# Mutating a nanobody against a gammaproteobacterial toxin

The target, a toxin from Gammaproteobacteria: MSEYRLSEAAEQDLRDMYEFGFREFGELQADQFYNKLFDRIELMIDSPMLGKAADEIYPGLRRFEFTPYVVFYQIKDYGIYVLRLLRQSQIVKARHFETSLESDS

The starting nanobody, numbered sequentially like the target: QVQLVESGGGLVQAGGSLRLSCAASGIISHIKRMGWYRQAPGKERELVAGILSYFRYEYYADSVKGRFTISRDNAKNTVYLQMNSLKPEDTAVYYCAARKRRRNKRSYWGQGTQVTVSS

All structures and outcomes here were predicted by computer, not measured.

## Round 1: K32W

The binder's K32, in CDR1, lay against target N35 and hydrogen-bonded through its backbone to Y34. Relative to the starting design, the initial template, predicted binding deteriorated. No reliable pose emerged to show why.

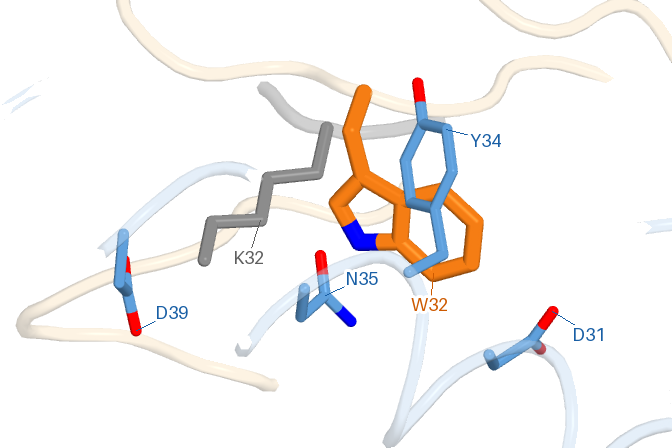
K32W beside target D31, Y34, N35 and D39, with the old side chain gray, the new one orange and target residues blue. Each close-up shows one of several predicted models, with close polar atoms joined by dashes; a bond that most other predictions lack is treated as absent in the text.

## Round 2: Y57F

Y57, in CDR2, rested on target R15, Y18 and E19. Removing its hydroxyl was predicted to harm binding. The variant could not be placed with confidence, leaving the cause unclear.

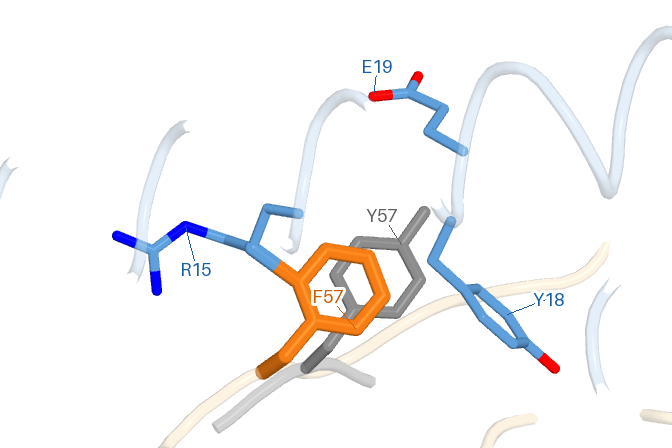
Y57F beside target R15, Y18 and E19.

## Round 3: R33L+Y57N+R102K

R33 formed salt bridges with target E27 and D31, Y57 covered R15, Y18 and E19, and R102 in CDR3 only grazed the target. The variant was predicted to bind far more loosely than the template. Its pose was uncertain, but losing both a charge partner and an aromatic surface was a plausible cause.

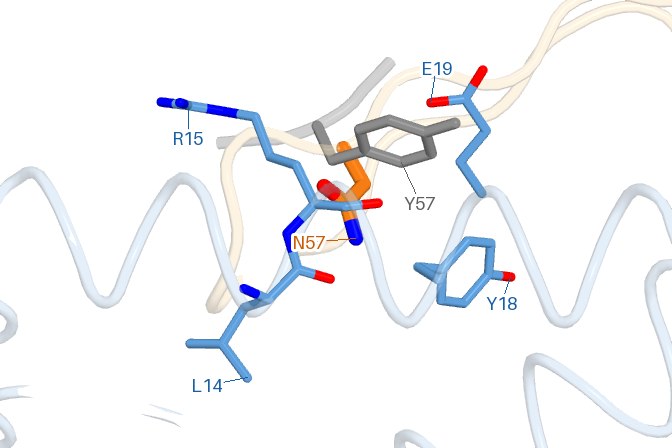
Y57N, laid onto the earlier pose, with target L14, R15, Y18 and E19.

## Round 4: R33K+Y54L+Y57F

R33 paired with target E27 and D31, and Y57 lay on R15, Y18 and E19. Y54 packed against target Y4, Y34 and F38 and hydrogen-bonded to E42. With these mutations, the modelled binder appeared to bind more tightly, and it became the template.

K33 kept both salt bridges and F57 kept the same neighbours. L54 gave up the bond to E42 but added target L37 and I41, suggesting that leucine fitted this hydrophobic patch well. Elsewhere, binder H30 bonded to target E42, while R99 and R101 lost their salt bridges. No single mutation could be credited, although Y57F had been unfavorable alone.

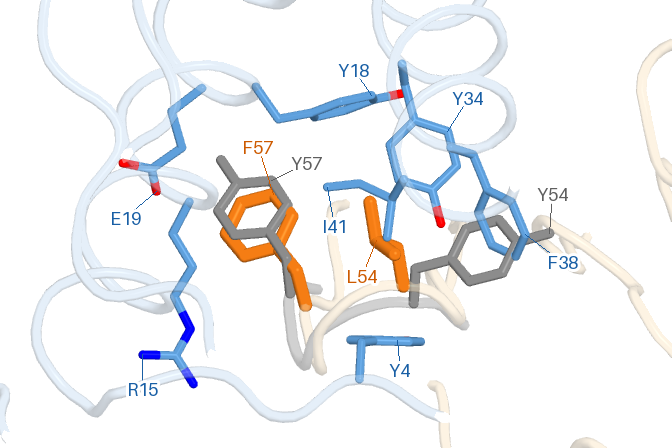
Y54L and Y57F with target Y4, R15, Y18, E19, Y34, F38 and I41.

## Round 5: R101Y

R101, in CDR3, now only brushed target D39. Relative to the template, predicted binding deteriorated sharply. Y101 found no stable partner, and binder H30 and K32 lost contacts. Removing a positive charge near target D39 and E42 may have mattered, though the arginine's faint contact explained little.

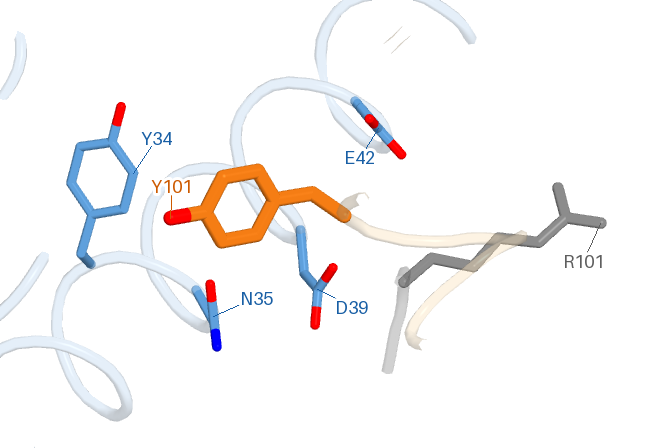
R101Y with target Y34, N35, D39 and E42.

## Round 6: S53Y+L54F+Y59S

In CDR2, the backbone of S53 bonded to target Y34, and L54 filled the patch around Y4 and F38. Y59 lay on target Y18 and F22 and bonded to E27. Together, the mutations were predicted to be very harmful. No dependable pose was found, so crowding at 53 and 54 and lost packing at 59 both remained possible.

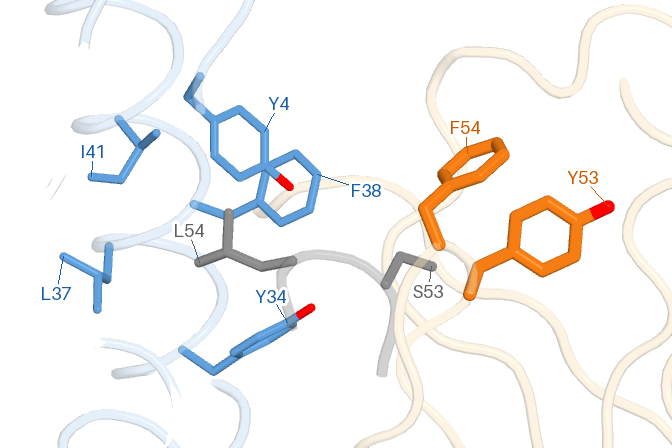
L54F and S53Y, laid onto the earlier pose, with target Y4, Y34, L37, F38 and I41.

## Round 7: S53N

The binder's S53 met the target only through its backbone bond to Y34. The asparagine variant was predicted to be a looser binder than the template. N53 made no lasting contact, and the backbone bond from binder K32 to target Y34 also vanished. The larger side chain may have shifted the loop.

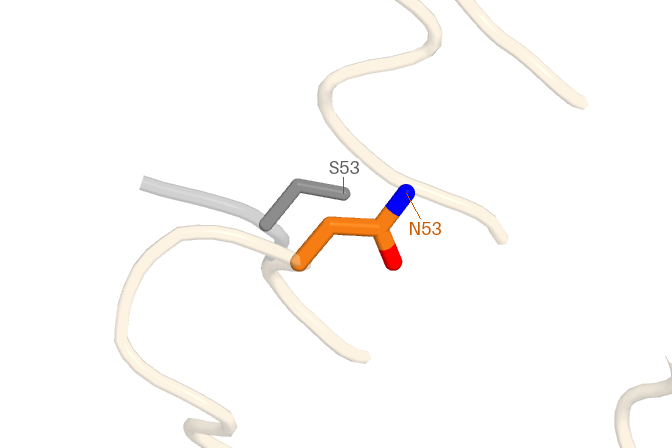
S53N, with the old binder laid onto the new pose and no target residue near enough to draw.

## Round 8: F55V

F55, in CDR2, touched target L14, R15, Y18 and Y34. With F55V, the modelled binder appeared to bind about as tightly, and the template was retained. Valine lost the two tyrosines but kept L14 and R15, adding a backbone bond to R15. A smaller hydrophobic group seemed sufficient here.

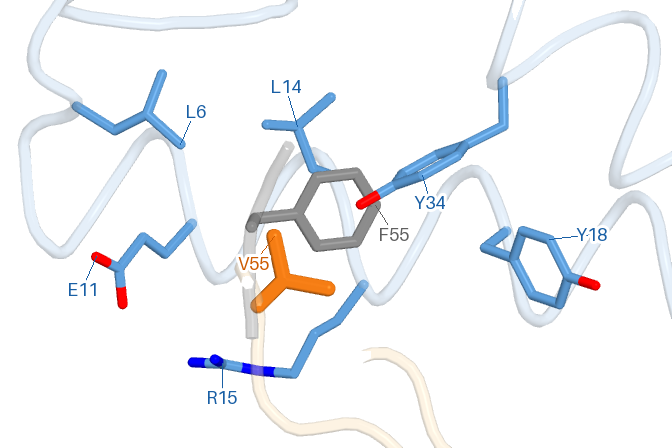
F55V with target L6, E11, L14, R15, Y18 and Y34.

## Round 9: K32W

In this template, K32 touched target Y34, N35 and F38 and formed a salt bridge with D39. Predicted binding improved, and the variant became the template.

W32 spread across target Y18, D31, Y34 and N35, a surface suited to a broad aromatic ring. Binder K33 gained a hydrogen bond to target Y18, and R101 now engaged N35, F38, D39 and E42. The same mutation had been unfavorable in round 1, so its value apparently depended on one or more of the round 4 changes.

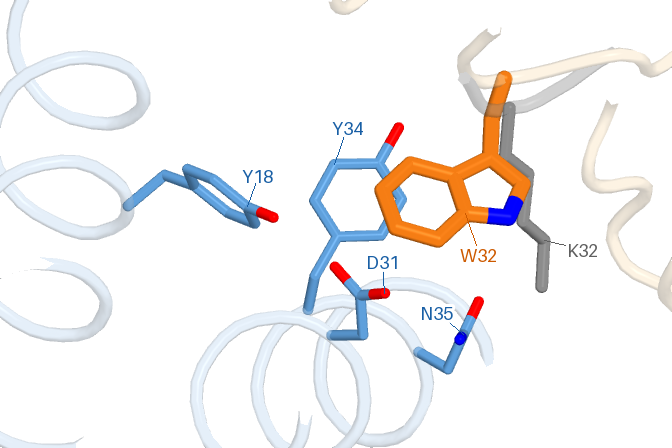
K32W, with the old binder laid onto the new pose, beside target Y18, D31, Y34 and N35.

## Round 10: R101P

R101 hydrogen-bonded to target N35, lay against F38 and formed salt bridges with D39 and E42. Proline was predicted to be highly detrimental to binding. P101 merely skimmed target Y4, while binder W32 and L54 lost some packing. Like tyrosine earlier, proline lacked the positive charge that this acidic patch seemed to favor.

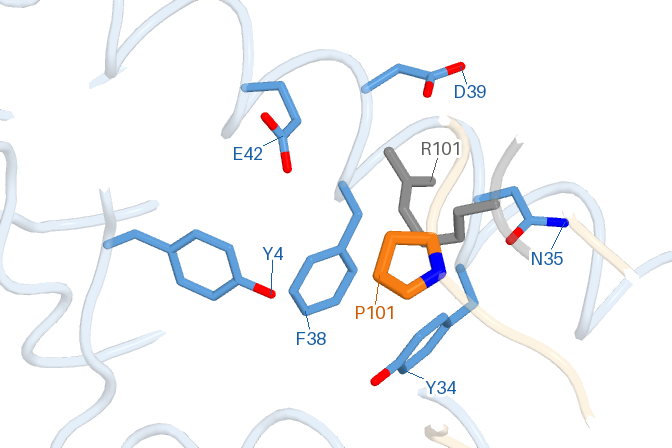
R101P with target Y4, Y34, N35, F38, D39 and E42.

## Round 11: L54Y+Y59D+R101H

L54 touched target Y4, L6 and F38, Y59 engaged Y18, F22 and E27, and R101 paired with D39 and E42. The variant was predicted to bind much more weakly than the template. No trustworthy pose resulted. Aspartate at 59 might have repelled target E27, and histidine, short and mostly neutral, was probably a poor substitute for arginine.

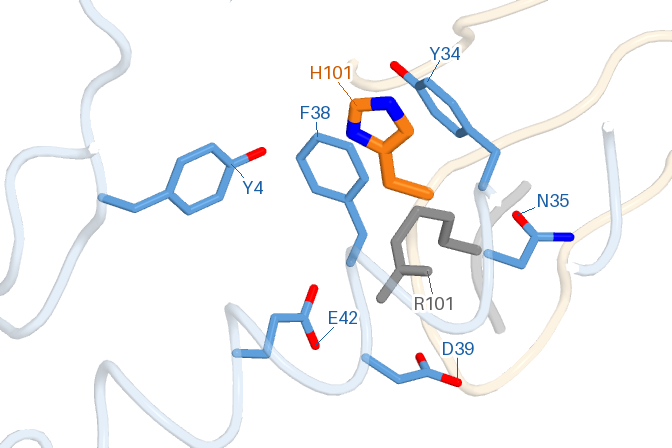
R101H with target Y4, Y34, N35, F38, D39 and E42.

## Round 12: L52Y+Y59D+R101H

L52, in CDR2, rested on target Y18, while Y59 and R101 held the contacts just described. With these mutations, the modelled binder appeared to bind far less tightly. Its placement was again uncertain. The two mutations shared with round 11 were the natural suspects, though L52Y could also have contributed.

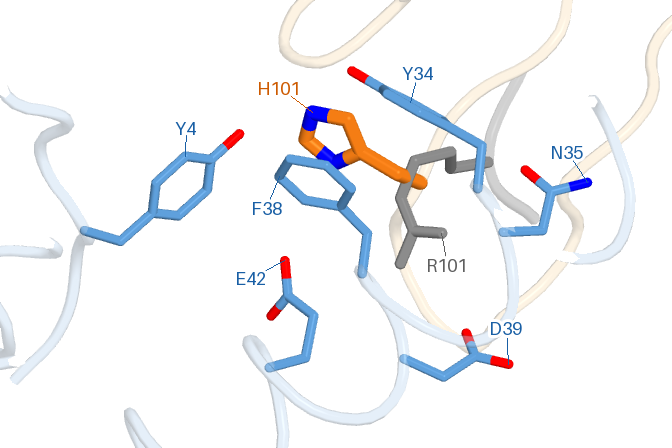
R101H in this variant, with target Y4, Y34, N35, F38, D39 and E42.

## Round 13: L52I+L54F+Y59H

L52 touched target Y18, and L54 touched Y4, L6 and F38. Y59 lay on target Y18 and F22 and hydrogen-bonded to Y18 and E27. Relative to the template, predicted binding declined.

I52 kept its contact, but F54 exchanged target Y4 and F38 for E11. H59 preserved the packing on Y18 and F22 without either hydrogen bond. The losses at 54, at 59 or at both could have been responsible.

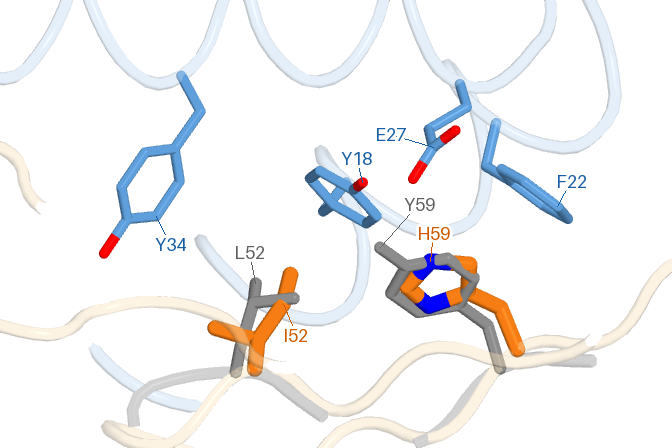
Y59H and L52I with target Y18, F22, E27 and Y34.

## Round 14: F57K

The binder's F57 covered target R15, Y18 and E19. For predicted binding, F57K was severely harmful. K57 formed a salt bridge with E19 but left Y18, and binder W32 and Y59 each lost an interaction with that tyrosine too. An exposed ion pair apparently could not replace the aromatic cluster around target Y18.

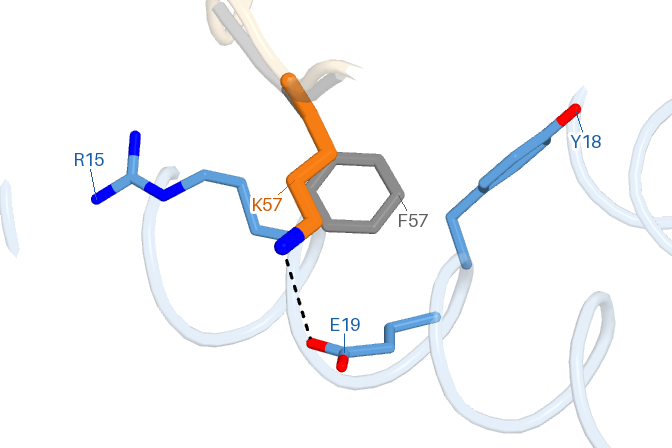
F57K with target R15, Y18 and E19.

## Round 15: L52D+L54F+R101D

L52 lay on target Y18, L54 on Y4, L6 and F38, and R101 paired with D39 and E42. The variant was predicted to be a far looser binder. With no credible pose, the causes could only be guessed: one aspartate replaced a nonpolar contact, and the other would have faced two target acids.

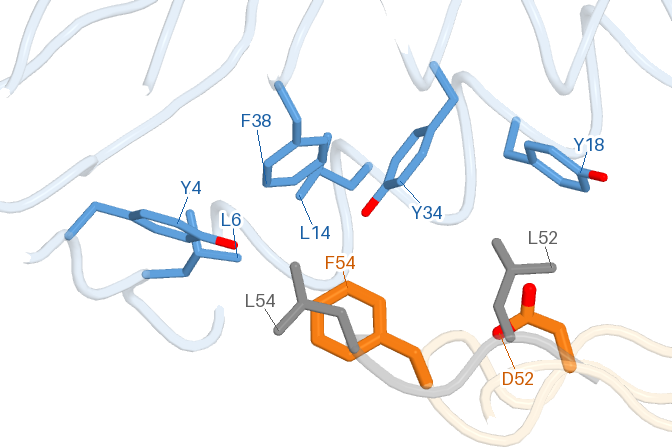
L54F and L52D with target Y4, L6, L14, Y18, Y34 and F38.

## Round 16: L52K

The only target partner of L52 was Y18. With L52K, the modelled binder appeared to bind much less tightly. No convincing pose was obtained. The position was probably too enclosed to accept a charge, a reading consistent with the aspartate variant.

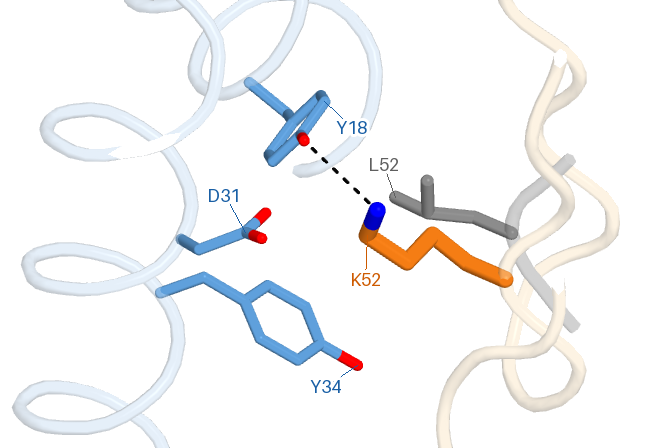
L52K with target Y18, D31 and Y34.

## Round 17: F57W

F57 sat against target R15, Y18 and E19. Relative to the template, predicted binding worsened. W57 kept all three neighbours and reached F22, but binder W32, L54 and R101 each lost a contact with target N35 or F38. The larger ring may have nudged the nanobody away from that side of the site.

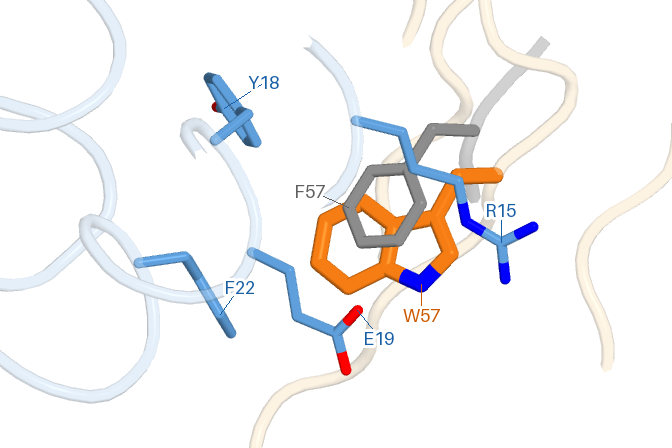
F57W with target R15, Y18, E19 and F22.

## The best design and what the target favors

The round 9 design, carrying K32W+R33K+Y54L+Y57F, was the best overall. It was predicted to bind far better than the start, with moderate confidence in the interface.

Its sequence: QVQLVESGGGLVQAGGSLRLSCAASGIISHIWKMGWYRQAPGKERELVAGILSLFRFEYYADSVKGRFTISRDNAKNTVYLQMNSLKPEDTAVYYCAARKRRRNKRSYWGQGTQVTVSS

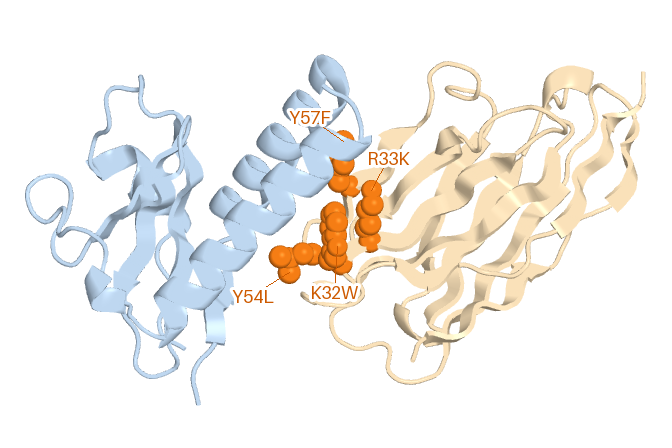
The final complex, with the target pale blue, the binder pale orange and the changed side chains as orange spheres.

The predictions favored a nonpolar and aromatic core around target Y18, supplied by binder W32, L52, F57 and Y59, with tryptophan helping only after the round 4 mutations. Leucine at 54 appeared to suit target Y4, L6 and F38, although it was never tested alone. Position 55 accepted phenylalanine or valine, and serine fared better than asparagine at 53.

The best model met the target's acids with K33 against E27 and D31, R101 against D39 and E42, and hydrogen bonds from binder Y37 and Y59 to E27. The predictions argued against lysine at 52 or 57, tryptophan at 57 and replacing R101. Less directly, they also disfavored aspartate at 52 or 59 and giving up the tyrosine at 59.